# Side-chain replacements in a minibinder for a bacterial peroxiredoxin

Target, a bacterial peroxiredoxin: MDEPLNLVLFSGTDDKLQAAAVLAAGAAALGKPVNVFLQYWALDAFRRDRIDRDHGLAPEAGPEGRTHVDDLRKAGQASWSETLRQAKDLGSIDIQACSLSMDLLGISESDLDPLVDGVEGVTAFYLNAGEGHMVFI

Starting binder: SEEEELIEELEEVLAEISRLKNKTYKLARKAKDEEEKERLEEIAEILKGMLLDIRAFLKAEGVSVEEYRRFIAEAKKKKEELKKKVRQ

The two are predicted to dock like this:
Amino acid sequence: MDEPLNLVLFSGTDDKLQAAAVLAAGAAALGKPVNVFLQYWALDAFRRDRIDRDHGLAPEAGPEGRTHVDDLRKAGQASWSETLRQAKDLGSIDIQACSLSMDLLGISESDLDPLVDGVEGVTAFYLNAGEGHMVFI
Amino acid sequence: SEEEELIEELEEVLAEISRLKNKTYKLARKAKDEEEKERLEEIAEILKGMLLDIRAFLKAEGVSVEEYRRFIAEAKKKKEELKKKVRQ
Repeated sequence: MDEPLNLVLFSGTDDKLQAAAVLAAGAAALGKPVNVFLQYWALDAFRRDRIDRDHGLAPEAGPEGRTHVDDLRKAGQASWSETLRQAKDLGSIDIQACSLSMDLLGISESDLDPLVDGVEGVTAFYLNAGEGHMVFI
Repeated sequence: SEEEELIEELEEVLAEISRLKNKTYKLARKAKDEEEKERLEEIAEILKGMLLDIRAFLKAEGVSVEEYRRFIAEAKKKKEELKKKVRQ
């Protein structure tokens, strides 16, 4: 296996999460391990009761961004969560919630979608990251 | 409904298998002995196959309650067997 792709996800908007899912799927398709670390608003988006809801778009998307996303969804494009789940089925993708972010947001482990593999601190994430690229989104 | 409850139960087993698969790949990456690495990779590939079989089963139409119960029991049994082998 190659060195992992390490994705630190901070942003919780649908466009940012879609970008992350595409990167993870691409890495997984190449047999590259992927480590995902969920912080703050990205972590909030992975809650069981929120993961399939509309999370809006980054501010720069504007009204035109919303129209484009709506059109793609009507055309049958998979959501970021479905894209990530499909990639995870076929590859080695480990998704961990940041324990500090969980404390700050008042989220318990039972609140998280089954897509999340567990809870860990940043030190454990760094140890698992090895020498792989680290991307912040 | 009873069918919905069984589907939820199978989805939980699926999540457990997925987590075990990822853990097993991580252990294989850390293995210092090539034989241990290959053993763990083989187990992870079996877990991947089980995961895909469960996904296919969840998409099947006309599945009886009894077929769901049997499939869940077999998946849980195999999962526990592989979990033990990972720890060896």

All structures and outcomes here are model predictions, and none has been tested in the laboratory.

## Candidate 1

Does tryptophan in place of the binder's Arg55 improve predicted binding?

No, predicted binding is much worse than for the baseline, the best design so far and at present the starting binder. Arg55, on the binder's second helix, lies against the target's Arg85 and Asp89 and forms a salt bridge with the aspartate. Tryptophan yields no reliable complex. The salt bridge probably matters more than any repulsion from Arg85.

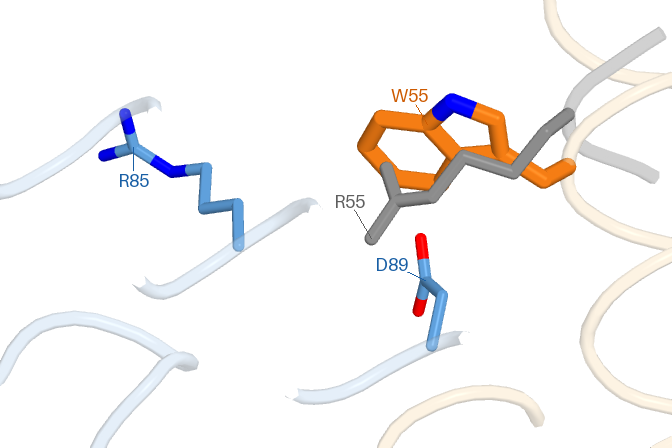
Tryptophan in place of Arg55 near the target's Arg85 and Asp89, with the old side chain gray, the new one orange and target residues blue. Only one of the repeated predictions is pictured each time, with dashes for its possible hydrogen bonds; the text follows the consensus of the predictions, so the two can differ.

## Candidate 2

Would lysines in place of Glu5 and Arg29 make the binder worse or better?

Worse, by prediction, and its placement becomes uncertain. Both positions are on the first helix, where Glu5 has no steady target contact and Arg29 rests on the target's Pro33. Lysine keeps arginine's charge but lacks its flat guanidinium group, which may suit the proline ring. Either replacement could be responsible.

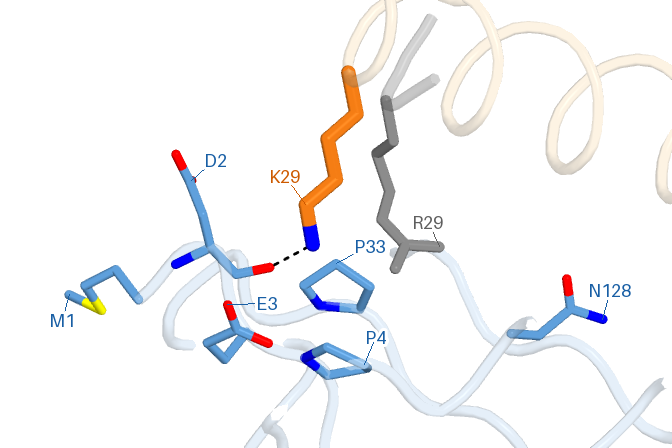
Lysine in place of Arg29, with target residues including Asp2, Pro4 and Pro33.

## Candidate 3

Does predicted binding survive tryptophan in place of Tyr25 intact?

Yes, it is about the same. Tyr25, on the first helix, lies against the target's Ser92. The larger tryptophan ring keeps that contact and also reaches the target's Pro33. There seems to be room for it, but with no clear gain it is not carried forward.

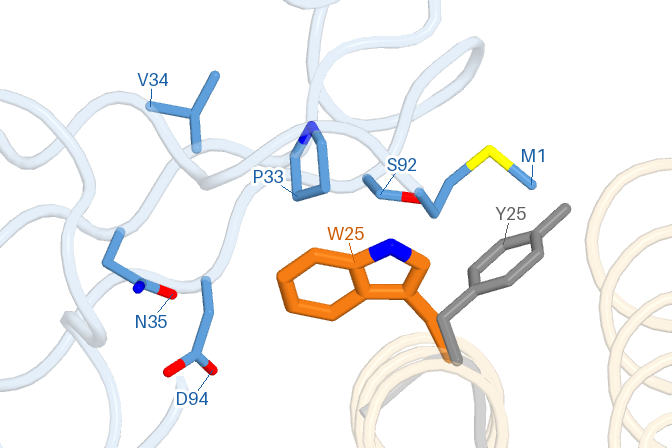
Tryptophan in place of Tyr25, with target residues including Pro33, Ser92 and Asp94.

## Candidate 4

Would phenylalanine in place of Lys21, with arginine in place of Lys30, be expected to mature affinity?

No, predicted affinity erodes sharply, and no dependable binding arrangement emerges. On the first helix, Lys21 hydrogen-bonds to the backbone of the target's Lys88 and Gly91, and Lys30 to the target's Asn128. Arginine can still donate hydrogen bonds and a phenyl ring cannot, so position 21 is the likelier culprit, though neither replacement is tested alone.

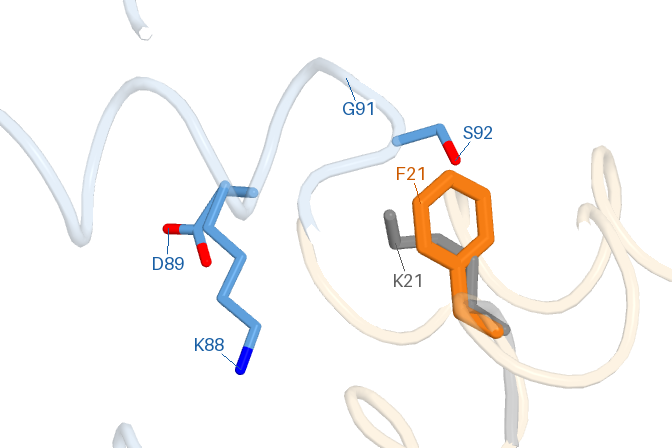
Phenylalanine in place of Lys21, laid onto the earlier design's pose near the target's Lys88 and Gly91.

## Candidate 5

Do glycine in place of Ala15 and alanine in place of Arg29 improve predicted binding?

No, they make it worse and leave the complex ill defined. Ala15 only grazes the target's Pro114, while Arg29 covers the target's Pro33. Both replacements remove side-chain surface, and glycine also tends to destabilize helices, so either could contribute.

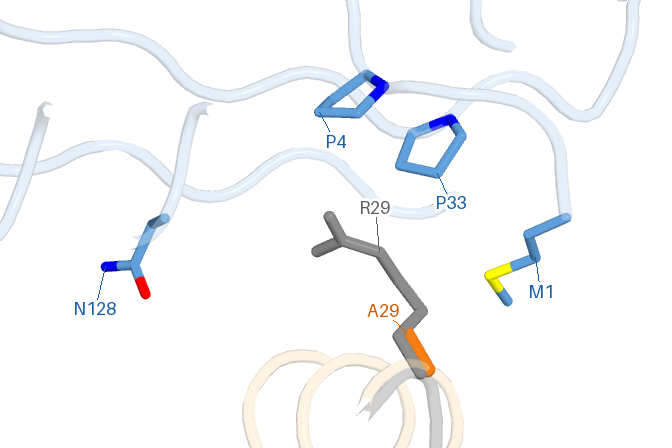
Alanine in place of Arg29, laid onto the earlier design's pose near the target's Pro4 and Pro33.

## Candidate 6

Would glutamine in place of Lys30 make the binder worse or better?

Neither, according to the prediction. The lysine's hydrogen bond to the target's Asn128 gives way to a glancing contact, which suggests that this bond contributes little. The baseline keeps Lys30.

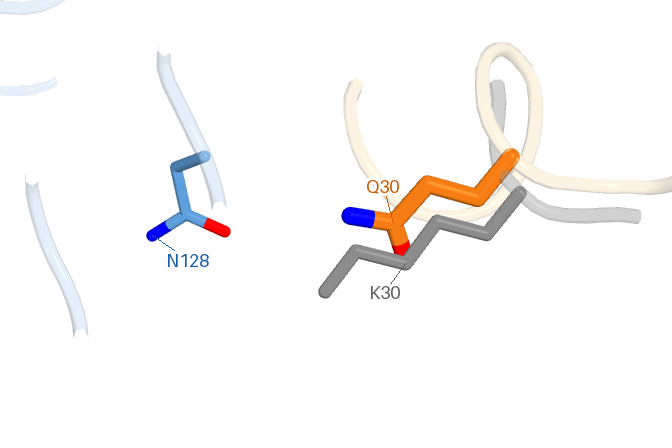
Glutamine in place of Lys30 beside the target's Asn128.

## Candidate 7

Does predicted binding survive glutamate in place of Tyr25 and aspartate in place of Leu51?

No, it weakens greatly, and the binder finds no clear position. Tyr25 lies against the target's Ser92, and Leu51, on the second helix, against the target's Asp89. The pair trades packing surface for negative charge on an already acidic site. Repulsion from Asp89 is plausible, but the two effects cannot be separated.

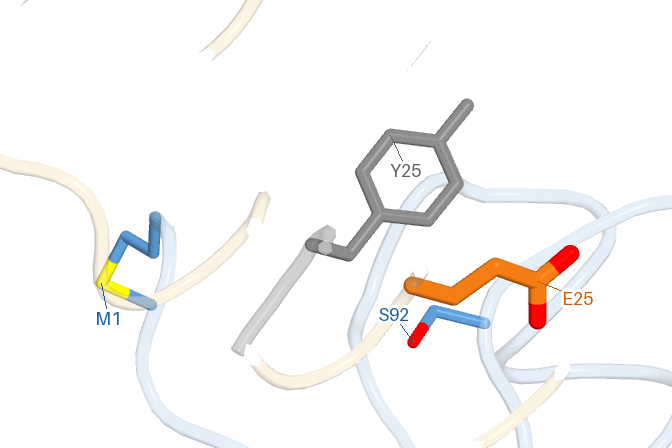
Glutamate in place of Tyr25, with the target's Met1 and Ser92.

## Candidate 8

Would histidine in place of Lys48 be expected to mature affinity?

No, predicted affinity falls steeply. Lys48, on the second helix, lies along the target's Leu90 and hydrogen-bonds to its backbone. Histidine gives no trustworthy complex. Shorter, stiffer and mostly uncharged, it probably cannot reproduce the lysine's hold.

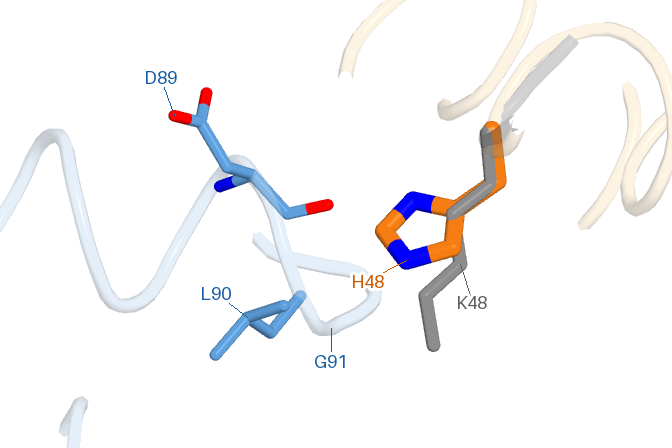
Histidine in place of Lys48, laid onto the earlier design's pose near the target's Asp89, Leu90 and Gly91.

## Candidate 9

Does leucine in place of Lys48 improve predicted binding?

No, it makes it much worse, again without a settled complex. Leucine might seem a natural partner for the target's Leu90, but its side chain cannot hydrogen-bond to that residue's backbone. The position appears to need lysine's charged tip as well as its hydrocarbon stem.

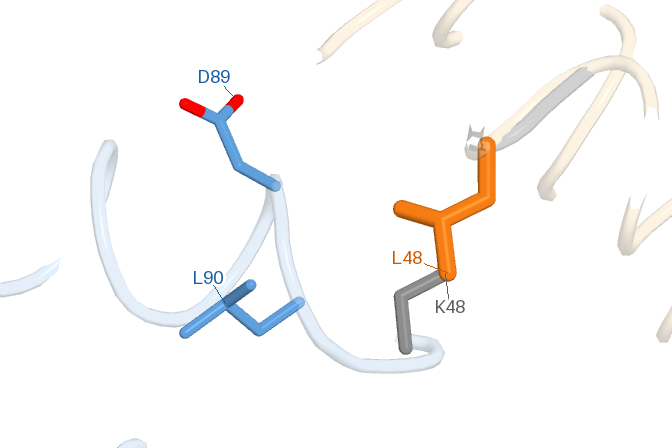
Leucine in place of Lys48, laid onto the earlier design's pose near the target's Asp89 and Leu90.

## Candidate 10

Would histidine in place of Ala15, with tryptophan in place of Tyr25, make the binder worse or better?

Better, by prediction. His15 settles against the target's Pro114, which alanine only brushed, and Trp25 keeps the contact with the target's Ser92 while reaching its Met1. Since tryptophan alone is neutral, the gain probably comes from the histidine ring meeting the proline, or from the combination. Both replacements enter the baseline.

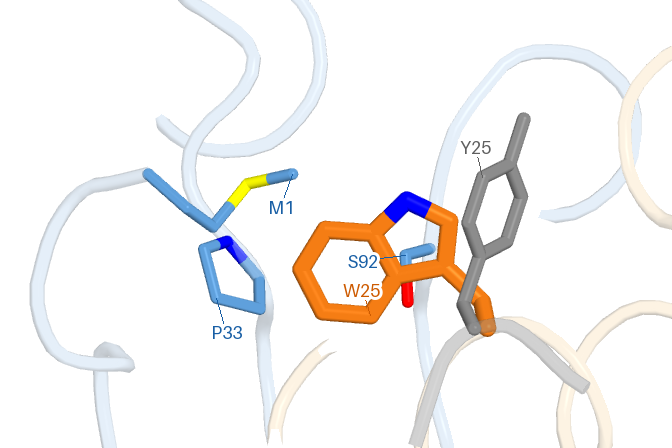
Tryptophan in place of Tyr25, with the target's Met1, Pro33 and Ser92.

## Candidate 11

Does predicted binding survive valine in place of Asn22 intact?

Yes, and it improves greatly. Asn22, on the first helix, hydrogen-bonds to the backbone of the target's Ile93. Valine gives up that bond and fits against the target's Asp94 and Asp117. The binder's Trp25 now hydrogen-bonds to the target's Ser92 and contacts Asp94, and its Arg29 bonds to the backbone of the target's Asp2. The compact valine may let the whole helix seat better. Val22 joins the baseline.

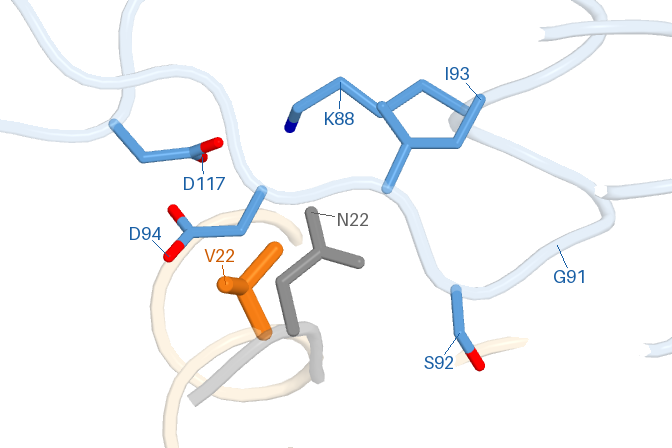
Valine in place of Asn22, with target residues including Ile93, Asp94 and Asp117.

## Candidate 12

Would isoleucine in place of Leu51, with tyrosine in place of Arg55, be expected to mature affinity?

No, predicted affinity drops a long way. Both new residues contact the target's Asp89, and tyrosine hydrogen-bonds to it, but the salt bridge and the contact with the target's Arg85 disappear. The binder's Trp25 also loses its bond to the target's Ser92, while gaining contact with Ile93. Losing the charge at 55 is a likely cause, as in candidate 1, though isoleucine may contribute.

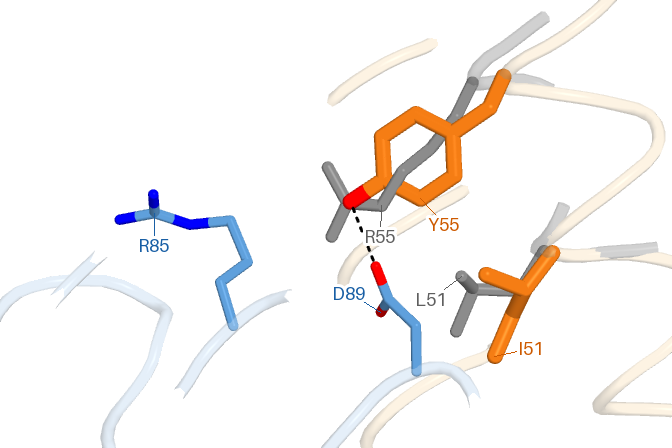
Tyrosine in place of Arg55 and isoleucine in place of Leu51, near the target's Arg85 and Asp89.

## Candidate 13

Does valine in place of Arg29 improve predicted binding?

No, it makes it worse. In this baseline, Arg29 rests on the target's Pro33 and engages its Asp2 through a salt bridge and a backbone hydrogen bond. Valine, short and uncharged, scarcely reaches Pro33 and loses Asp2. The binder's Lys30 regains its bond to the target's Asn128, apparently without making up the difference.

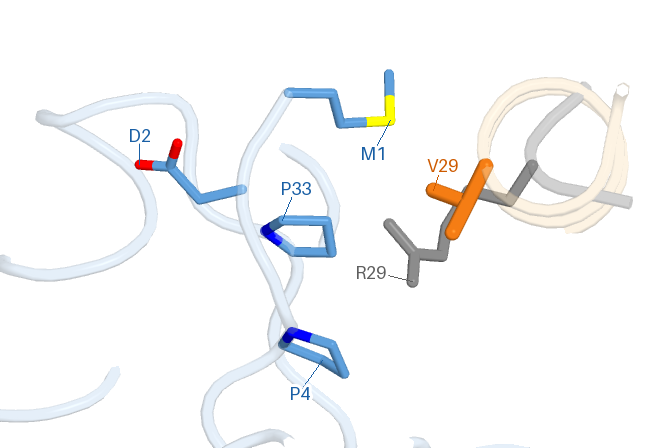
Valine in place of Arg29, with target residues including Asp2 and Pro33.

## Candidate 14

Would methionine in place of Lys48 make the binder worse or better?

Much worse, by prediction. Methionine resembles lysine in shape and still lies on the target's Leu90, but the backbone hydrogen bond is gone. The binder's Trp25 also loses contact with the target's Asp94, and Arg29 its bond to the target's Asp2 backbone. Together with histidine and leucine, this suggests that lysine's amino group helps position the whole binder.

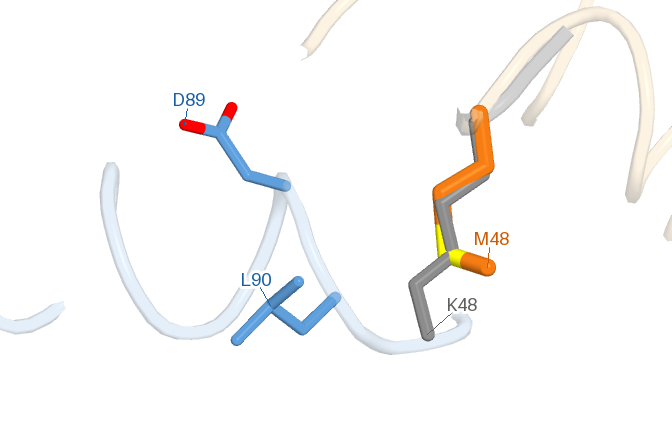
Methionine in place of Lys48 beside the target's Asp89 and Leu90.

## Candidate 15

Does predicted binding survive asparagine in place of Arg29 intact?

No, it weakens. Asparagine is polar, yet it makes neither of arginine's bonds to the target's Asp2 and only skims Pro33. The binder's Trp25 also slips off the target's Asp94. As with valine, insufficient reach and lost charge are the likely problems.

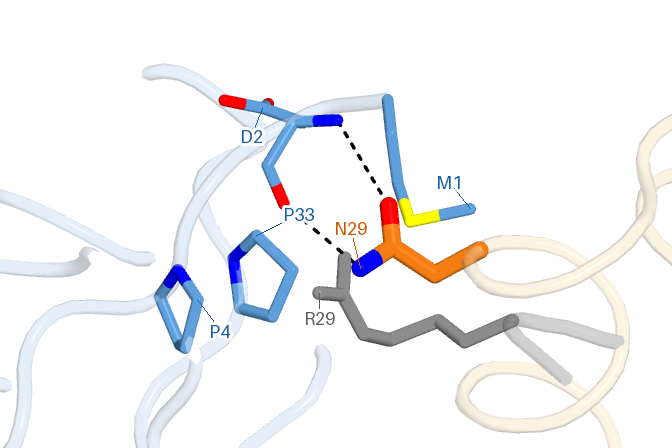
Asparagine in place of Arg29, with target residues including Asp2 and Pro33.

## Candidate 16

Would isoleucine in place of Val13, with asparagine in place of Val22, be expected to mature affinity?

No, predicted affinity erodes severely. Position 13 has no steady target contact either way. Asn22 hydrogen-bonds to the target's Ile93 backbone and Asp117, and the binder's Lys30 to the target's Asn128. However, Trp25 leaves the target's Pro33 and Asp94, and Arg29 loses its bond to the target's Asp2 backbone. This largely reverses candidate 11, pointing to position 22 and suggesting that fit there outweighs added hydrogen bonds.

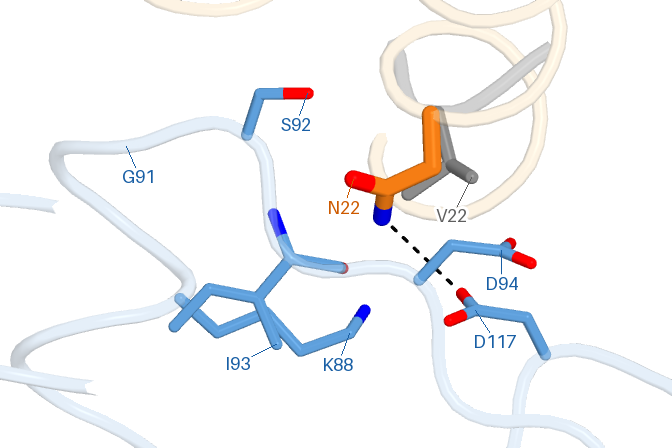
Asparagine in place of Val22, with target residues including Ile93, Asp94 and Asp117.

## Candidate 17

Do alanine in place of His15 and tyrosine in place of Trp25 improve predicted binding?

No, restoring the starting residues makes it worse. Alanine hardly meets the target's Pro114. Tyrosine still lies on the target's Ser92, but lacks tryptophan's hydrogen bond to it and the contacts with Pro33 and Asp94. The binder's Arg29 leaves Pro33 and gains a salt bridge with the target's Glu3. The His15 and Trp25 pair thus appears useful alongside Val22 too.

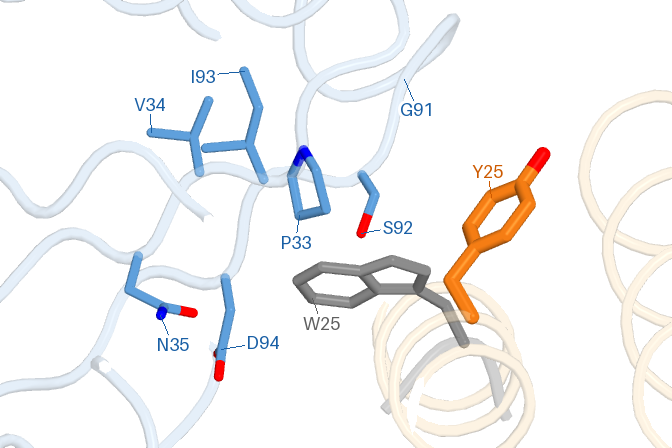
Tyrosine in place of Trp25, with target residues including Pro33, Ser92 and Asp94.

## Candidate 18

Would leucine in place of Val22, with aspartate in place of Leu51, make the binder worse or better?

Much worse, by prediction, with no convincing complex. Leucine may crowd the spot valine fills against the target's Asp94 and Asp117, while aspartate puts like charge beside the target's Asp89. Asp51 also features in the large loss of candidate 7, so leucine's own effect remains unknown.

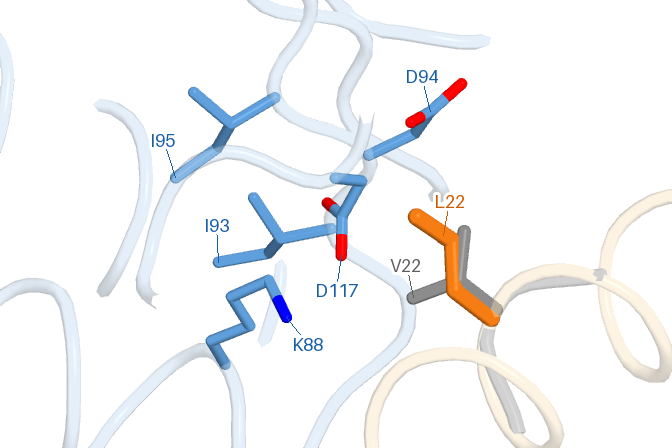
Leucine in place of Val22, laid onto the earlier design's pose near the target's Ile93, Asp94 and Asp117.

## Candidate 19

Does predicted binding survive threonine in place of Arg55 intact?

No, it weakens drastically, and the binder cannot be placed with confidence. Threonine lacks the length and charge for arginine's salt bridge with the target's Asp89. Large aromatic and small polar residues alike fare poorly here, which points to the missing positive charge.

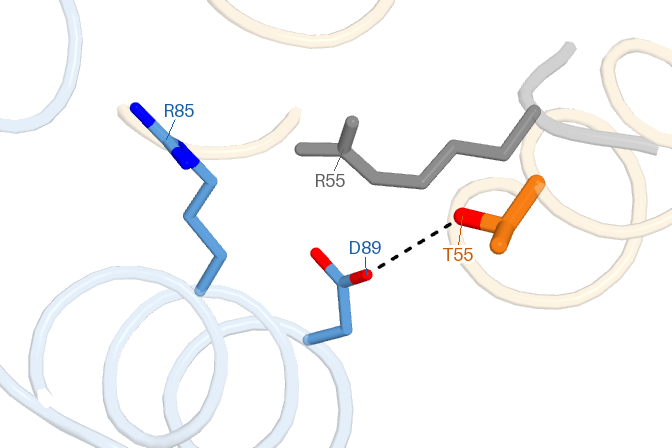
Threonine in place of Arg55 near the target's Arg85 and Asp89.

## The best design

Candidate 11 is the best overall, carrying His15, Val22 and Trp25. It is predicted to bind far better than the starting binder, with a confidently modelled interface.

Final binder: SEEEELIEELEEVLHEISRLKVKTWKLARKAKDEEEKERLEEIAEILKGMLLDIRAFLKAEGVSVEEYRRFIAEAKKKKEELKKKVRQ

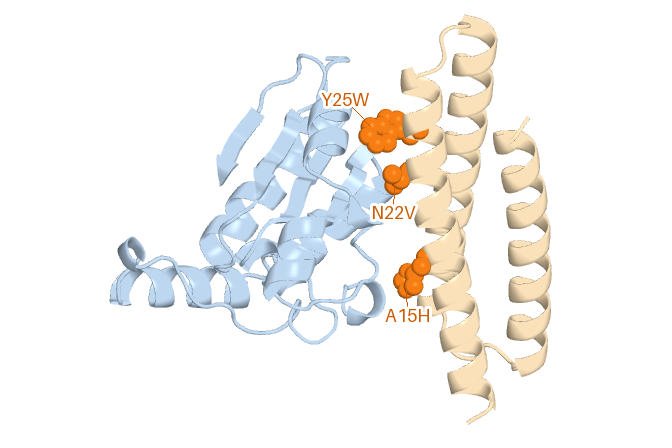
The whole final complex, with the target pale blue, the binder pale orange and the side chains that differ from the start as orange spheres.

## What this target wants from a binder

The predictions favor long, positively charged side chains at key binder positions: Lys48 for the target's Leu90 backbone, Arg55 for its Asp89, and Arg29 for its Asp2 and Pro33. Lys21, bonded to the target's Lys88 and Gly91 backbone, also looks worth keeping, though it is only replaced as part of a pair.

Along the first helix, they favor close fit: compact valine at 22 against the target's Asp94 and Asp117, with histidine at 15 on the target's Pro114 and tryptophan at 25 across its Pro33, Ser92 and Asp94. The binder's Leu51 and Leu52 add packing on the target's Asp89 and Leu90. Ser18 bonds to the target's Lys88 and Lys26 pairs with its Asp94, but these two and Leu52 are never varied. Position 30 tolerates glutamine in the starting binder.

The predictions weigh against uncharged residues at 48 or 55, short ones at 29 and asparagine at 22. On evidence from paired replacements only, they also discourage acidic residues at 25 and 51.